# Substitutions in a minibinder against a YbhB/YbcL family protein

The target is a YbhB/YbcL family Raf kinase inhibitor-like protein from the Terrabacteria group.

Target sequence: MFTLISSAYKNNERMPEKYANMGVVGAENKNPPLKWEGAPVDTQSFAVVMVDHHPVANEFVHWLVINIPKDADSLPEGASPHQMPGGAKELNTTYQKPGYGGPRPPVGSGDHPYETIIYALNIDDLSLDSNAGIAEFQDAIKGKILGQAGLTGLFSQ

Starting binder, 70 residues: QYVSDKELDEIIEFVKNNVKTEEEAEKVSYIVRERMGFMSEEMLIYLREELKKLIEELGGIFLPFLFPFQ

The two are predicted to dock like this:
Amino acid sequence: MFTLISSAYKNNERMPEKYANMGVVGAENKNPPLKWEGAPVDTQSFAVVMVDHHPVANEFVHWLVINIPKDADSLPEGASPHQMPGGAKELNTTYQKPGYGGPRPPVGSGDHPYETIIYALNIDDLSLDSNAGIAEFQDAIKGKILGQAGLTGLFSQ
Amino acid sequence: QYVSDKELDEIIEFVKNNVKTEEEAEKVSYIVRERMGFMSEEMLIYLREELKKLIEELGGIFLPFLFPFQ
């Protein structure tokens, strides 16, 4: 079974403030630690996406990573942008720049579900340039997904 | 102070008529963010959709208005 976990929060539980974006009290704008297990045997690379699914966020993309090597099983806390695995490439988010940007939801809008999805892909290199974003990514992975796993953290202010 | 439907429309009209540069959009988006804490979820969705229309119709100088919805 392909699974994605974090040592910092459980699925459908609150993300610690550390992983929120600047402007939130206690925030450091660091990606949370991620660990995955049980990838399909033919996996050639991984991709990671974090999206805010709350209706007010309109699928706000917080992190988009491609070409994570097949022998990687984790991303350390704060890996983005300087400590990513060799070969990995960060693409444009809704912030119009690559790299992890943490939650900063509208005050009073309730819990936002920030889902991190890992994709196990049957190719070792998505040939996307660094100005590509979520639409280009979604097109590029069609027919290439061997498996996927998700982890949702909640955050509110 | 809760935002009324009228005040919401006034905010949107102010953004549309008074923001001409990306720098102005950044400054105004901060002000709008302060009022968002006094909007209902329905108002927040409506605001986001109207701001998205401005981006599509008037161009990328309005992109900073999406950032408060993160």

The site on the target includes a nonpolar helical patch (P55, V56, A57), a group of ring-bearing residues (F60, H62, Y95, Y114) and a loop carrying R104, P106, V107 and S109. All structures here are models, and every effect on binding is computed from them rather than measured.

## Round 1: G37->A

Problem: What does adding a methyl group to the binder's second helix do?

Solution: G37->A is expected to enhance affinity. Glycine only grazes target V107, whereas alanine rests against it, probably burying more nonpolar surface. This variant becomes the running best.

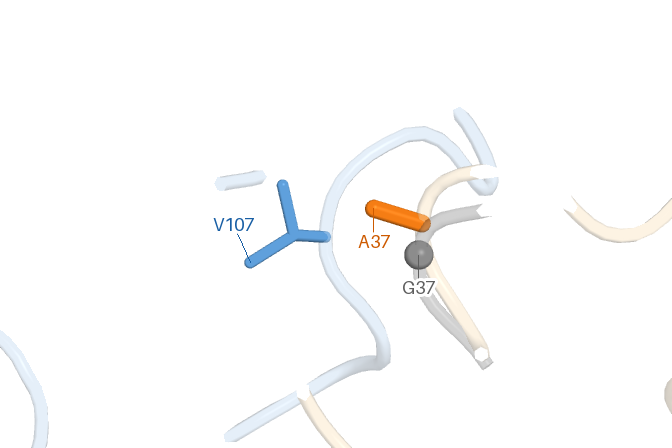
G37->A beside target V107, with the old residue gray, the new one orange and the target blue. In every panel, a dashed line is a polar contact in that particular model; the text follows the consensus of the predictions, so the two can differ.

## Round 2: P68->L

Problem: How does leucine compare with proline in the binder's fourth helix?

Solution: P68->L ranks far higher and is carried forward. Both residues merely brush target R104 and P106, so contacts do not explain the gain. Leucine restores a backbone NH and may suit the local fold better.

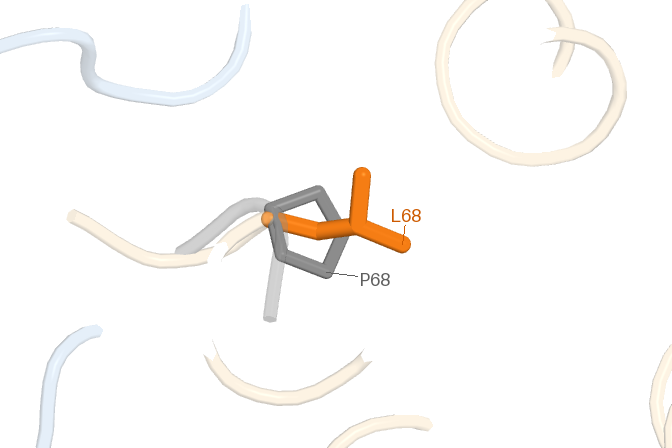
P68->L, with no target residue near enough to draw.

## Round 3: A37->L/L44->K

Problem: What follows from enlarging one nonpolar side chain and giving another position a charge?

Solution: A37->L/L44->K is predicted to destabilize the complex greatly and is dropped. Position 37 still meets target V107, and 44 still meets V56. Binder L66 gains contact with target T94, while binder R33 stops leaning on target R104. A charge beside nonpolar V56 may be costly, but the two substitutions are not separated.

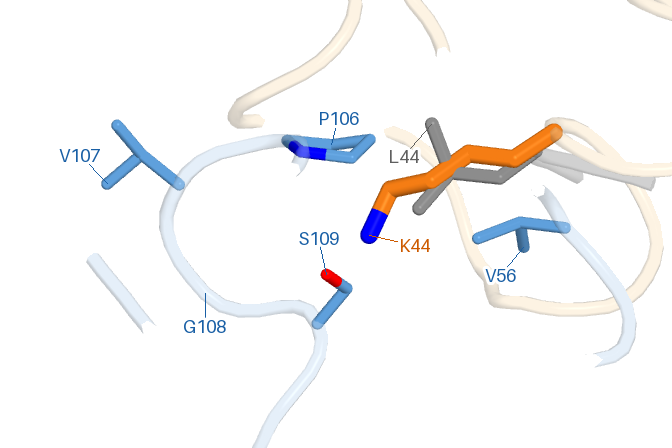
L44->K among target V56, P106, V107 and S109.

## Round 4: E41->I/G60->D

Problem: Suppose the binder's third helix loses an acid and its fourth gains one. How does it fare?

Solution: E41->I/G60->D is predicted to be helpful, and both join the running best. Glutamate skims target H54, P55 and V56, whereas isoleucine settles against V56 and S109. Binder D60 just reaches target Q96, where glycine has no steady contact. Nonpolar packing is a plausible cause, though either substitution could contribute.

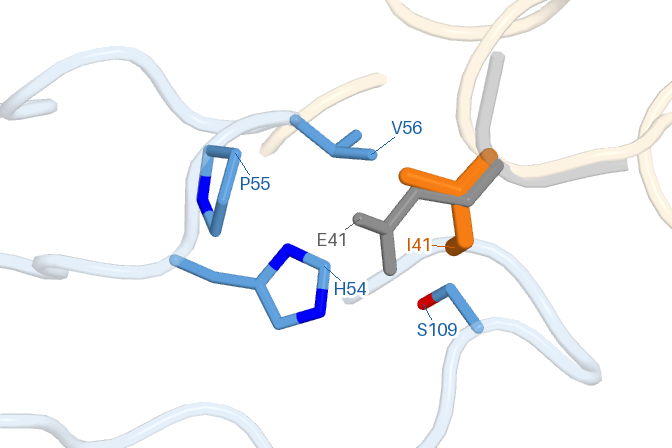
E41->I with target H54, P55, V56 and S109.

## Round 5: D60->N/F69->I

Problem: What happens when an acid becomes an amide and a ring becomes a branched chain?

Solution: D60->N/F69->I is expected to reduce affinity sharply and is set aside. Position 60 stays at the fringe of target Q96. Binder I69 keeps the phenylalanine's contact with target V56 and adds A57 and P106, so the contacts offer no clear reason. The ring's shape or the lost charge may matter.

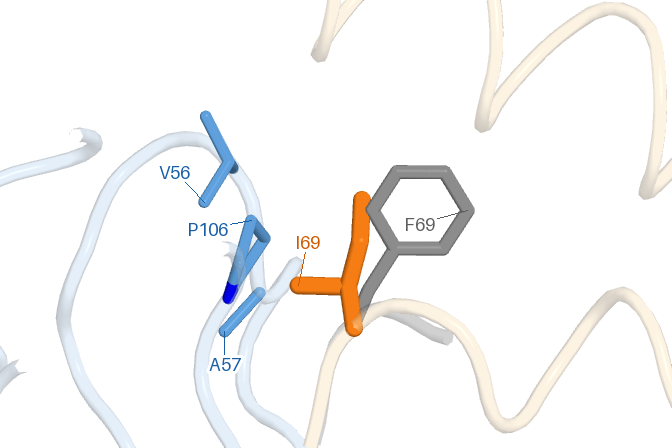
F69->I near target V56, A57 and P106.

## Round 6: A37->P

Problem: How does the binder's second helix respond to proline?

Solution: A37->P is predicted to be harmless, without a gain, so alanine stays. Proline retains the contact with target V107, which may be enough here, although binder L44 loses touch with target P106.

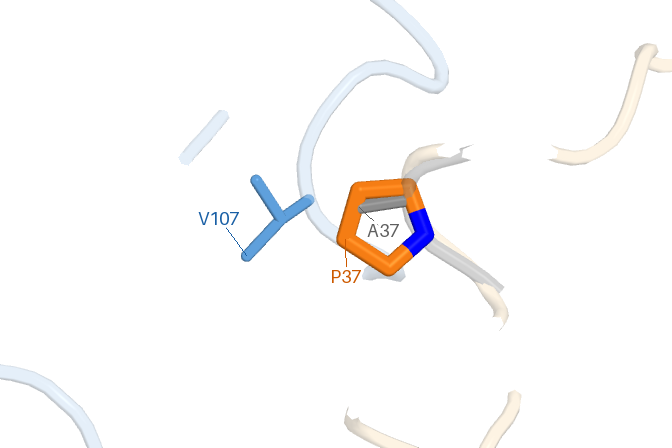
A37->P next to target V107.

## Round 7: I45->N/Q70->L

Problem: What if binder position 45 turns polar and the last residue turns nonpolar?

Solution: I45->N/Q70->L ranks far lower and is discarded. In the running best, I45 covers target P55 and V56, and Q70 hydrogen-bonds to target N21 and Y95. Asparagine is less hydrophobic, and a leucine side chain cannot form those bonds. Either could hurt, but the variant cannot be placed reliably, leaving its contacts unknown.

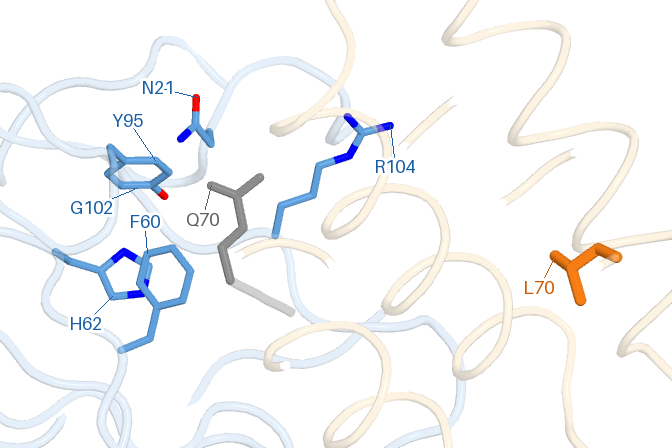
Q70->L overlaid on the earlier design's pose, amid target N21, F60, H62 and Y95.

## Round 8: Q70->I

Problem: What does isoleucine do at the binder's end, with nothing else changed?

Solution: Q70->I is predicted to be very harmful, so glutamine remains. Besides its side-chain hydrogen bonds, Q70 nestles against target F60, Y95 and R104, and its backbone bonds to H62, Y114 and the backbone of R104. The variant has no dependable binding geometry, suggesting that the amide helps seat this whole network.

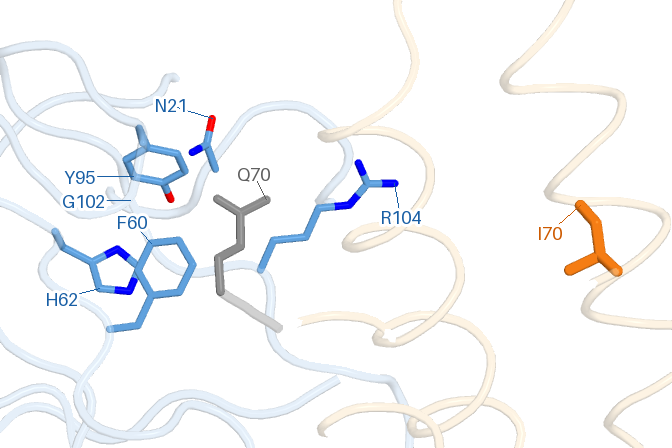
Q70->I superimposed on the earlier design's pose, with target N21, F60, Y95 and R104.

## Round 9: I41->K/F67->L

Problem: How do lysine at binder position 41 and leucine at 67 fare together?

Solution: Reduced affinity is expected from I41->K/F67->L, and neither is kept. Lysine gives up the isoleucine's contacts with target V56 and S109 for H54. Binder L67 meets target F60 and Y95 as phenylalanine does, making lysine the likelier, though unproven, cause.

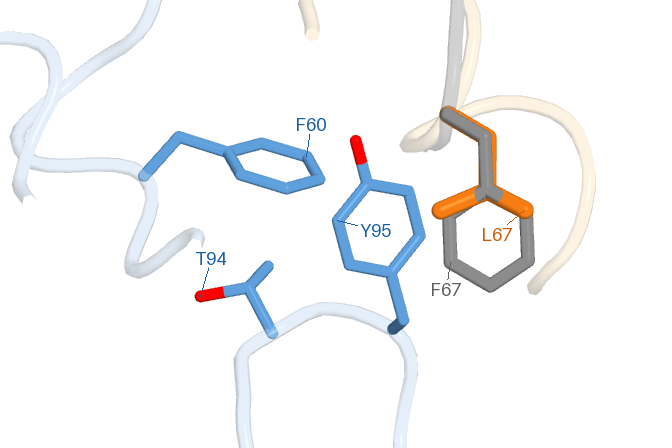
F67->L beside target F60, T94 and Y95.

## Round 10: L68->Q

Problem: What is the effect of a polar side chain at binder position 68?

Solution: L68->Q ranks lower, and leucine is retained. Both have only marginal contact with target R104 and P106. Binder R33 gains hydrogen bonds to the backbone of target R104 and P105, while binder Q70 loses its main-chain bond to R104. Leucine may therefore help indirectly, by positioning the binder's tail.

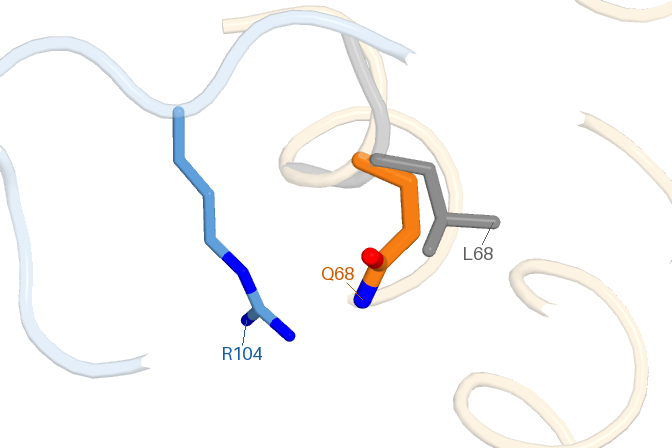
L68->Q near target R104.

## Round 11: R48->S

Problem: What happens when a long arginine in the binder's third helix shrinks to serine?

Solution: R48->S is predicted to destabilize the complex and is not adopted. A hydrogen bond to the backbone of target V56 survives, but contact with N58 goes. Binder A37 also parts from target V107, and binder I41 and L44 from V56, hinting that arginine steadies the surrounding interface.

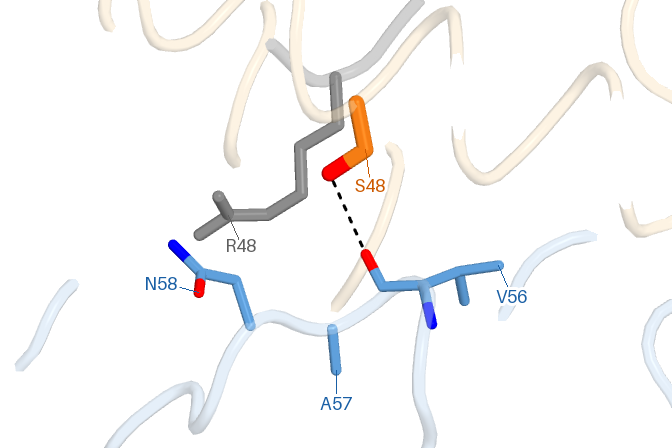
R48->S with target V56, A57 and N58.

## Round 12: A37->M

Problem: How does a long, flexible side chain compare with the binder's alanine?

Solution: A37->M ranks about level with the running best, which stands. Methionine lies against target V107 as alanine does, while binder L44 loses target P106. This tolerance of bulk points toward L44->K as the trouble in round 3, without proving it.

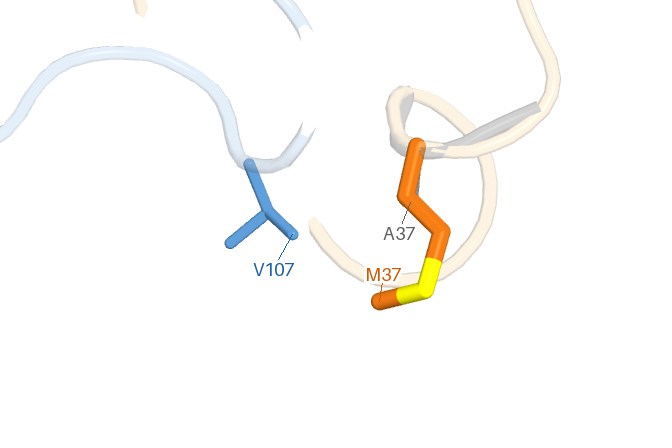
A37->M beside target V107.

## Round 13: R48->W/D60->T

Problem: What comes of tryptophan at binder position 48 with threonine at 60?

Solution: R48->W/D60->T is expected to reduce affinity greatly and is rejected. No trustworthy placement emerges, so the new contacts cannot be read. Binder R48 engages target V56 and N58, while D60 hardly reaches target Q96. That makes the bulky ring the stronger suspect, although it is not tested alone.

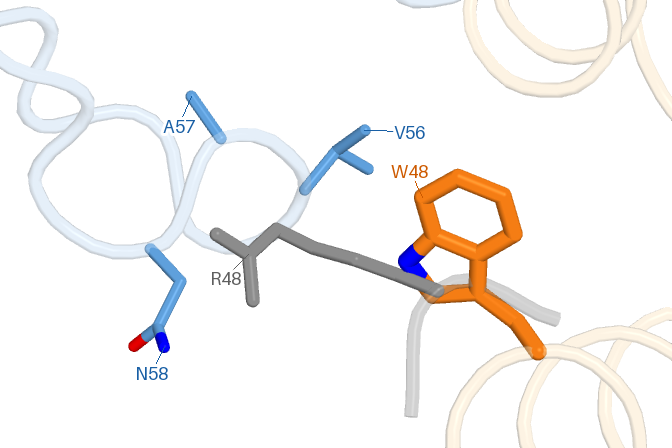
R48->W laid over the earlier design's pose, by target V56, A57 and N58.

## Round 14: L68->I/Q70->W

Problem: How does the binder's tail take to a leucine isomer and a terminal aromatic ring?

Solution: L68->I/Q70->W ranks far lower, leaving the running best unchanged. Tryptophan spreads across target N21, F60, H62, Y95, G101 and G102, but the glutamine's hydrogen bonds to N21, Y95 and H62 vanish. Position 68 now grazes only target P106. Binder R48 gains packing against target V56, and binder L44 loses P106. Broader contact may not repay the lost bonds, though isoleucine could share the blame.

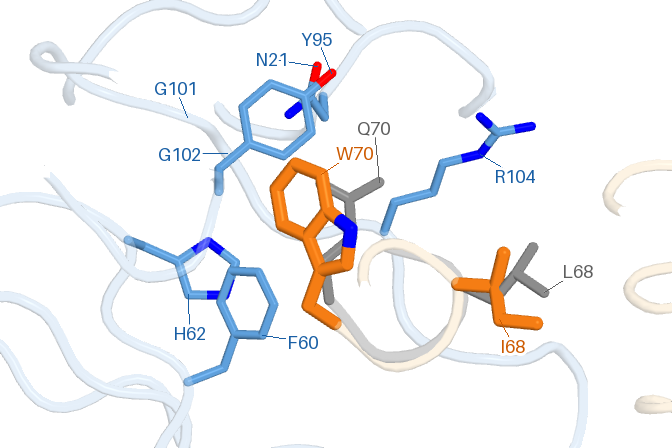
L68->I/Q70->W among target N21, F60, H62, Y95 and R104.

## Round 15: R48->K

Problem: What does exchanging one positive side chain for another do?

Solution: R48->K is predicted to be harmful, so arginine stays. Lysine lies along target V56 and N58 but lacks the hydrogen bond to the V56 backbone. Since serine keeps that bond and also ranks lower, arginine probably contributes both reach and bonding.

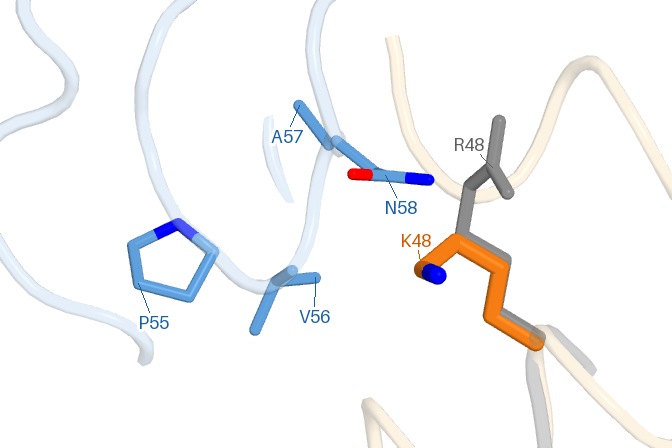
R48->K alongside target P55, V56, A57 and N58.

## Round 16: R33->E

Problem: Binder R33 sits against target R104. What does reversing its charge do?

Solution: R33->E is expected to leave affinity about the same and is not carried forward. A salt bridge with R104 replaces the pairing of like charges. Perhaps exposure to water mutes both the old repulsion and the new attraction.

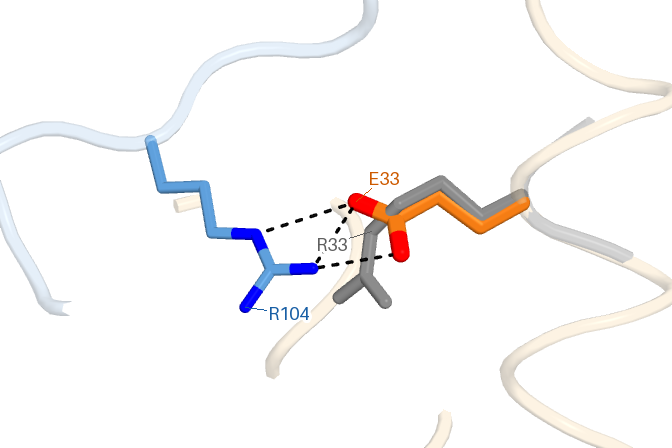
R33->E opposite target R104.

## Round 17: R33->I/L63->G

Problem: What if binder position 33 loses its charge and 63 loses its side chain?

Solution: A less stable complex is predicted for R33->I/L63->G, and both are dropped. Isoleucine ends the like-charge pairing but scarcely reaches target R104. Glycine loses the leucine's contact with target Q96 and may loosen the fourth helix. Either change could be responsible.

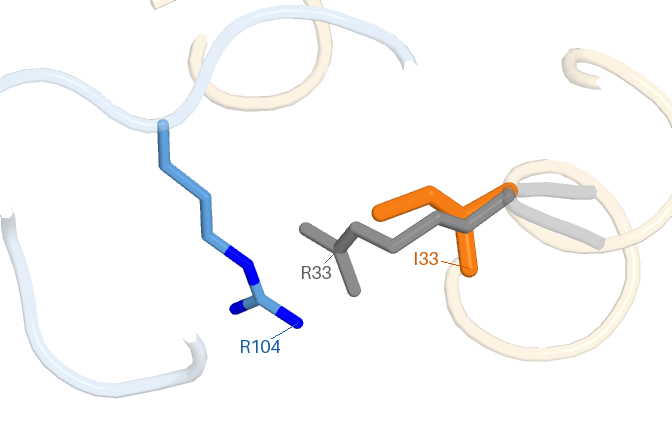
R33->I near target R104.

## Round 18: I41->L/F67->N

Problem: How do leucine at binder position 41 and a small amide at 67 fare?

Solution: I41->L/F67->N is predicted to be roughly neutral, and the running best holds. Position 41 keeps target S109 but loses V56, while 67 keeps target Y95 but loses F60. The ring at 67 thus seems dispensable, at least in this pairing.

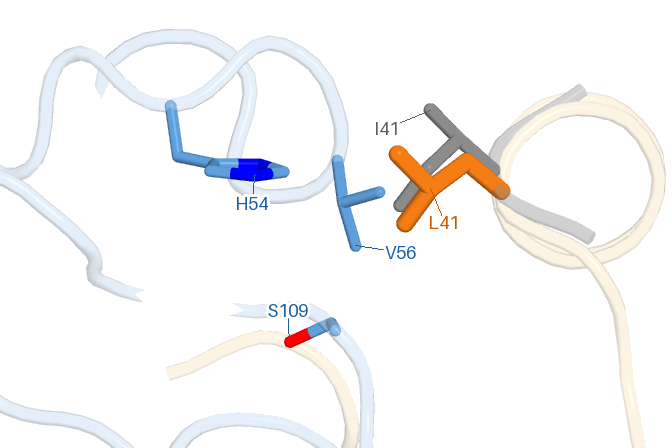
I41->L with target H54, V56 and S109.

## The resulting design

The overall best carries G37->A/E41->I/G60->D/P68->L. It ranks far higher than the start, and its interface is predicted with confidence.

Final sequence: QYVSDKELDEIIEFVKNNVKTEEEAEKVSYIVRERMAFMSIEMLIYLREELKKLIEELGDIFLPFLFLFQ

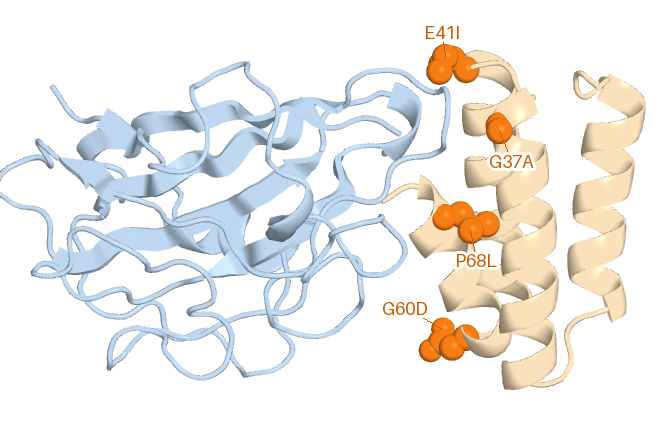
The whole final complex, with the target pale blue, the binder pale orange and side chains that differ from the start as orange spheres.

## What this target wants from a binder

The predictions favor two polar anchors on the binder. Glutamine at 70 hydrogen-bonds to target N21 and Y95, with its backbone held by H62, Y114 and R104. Arginine at 48 bonds to the backbone of target V56 and reaches N58.

Around them, the favored binder is largely nonpolar. Its I41, L44, I45 and F69 surround target V56, and its L63 meets target Q96, although these positions are varied only in pairs. Alanine at 37 suffices against target V107, with proline or methionine doing about as well. Leucine at 68 is preferred over proline and glutamine despite little direct contact.

The predictions argue against a nonpolar residue at 70, serine or lysine at 48, glycine at 37 and, less certainly, lysine at 41 or 44. A salt bridge from position 33 to target R104 brings no expected gain.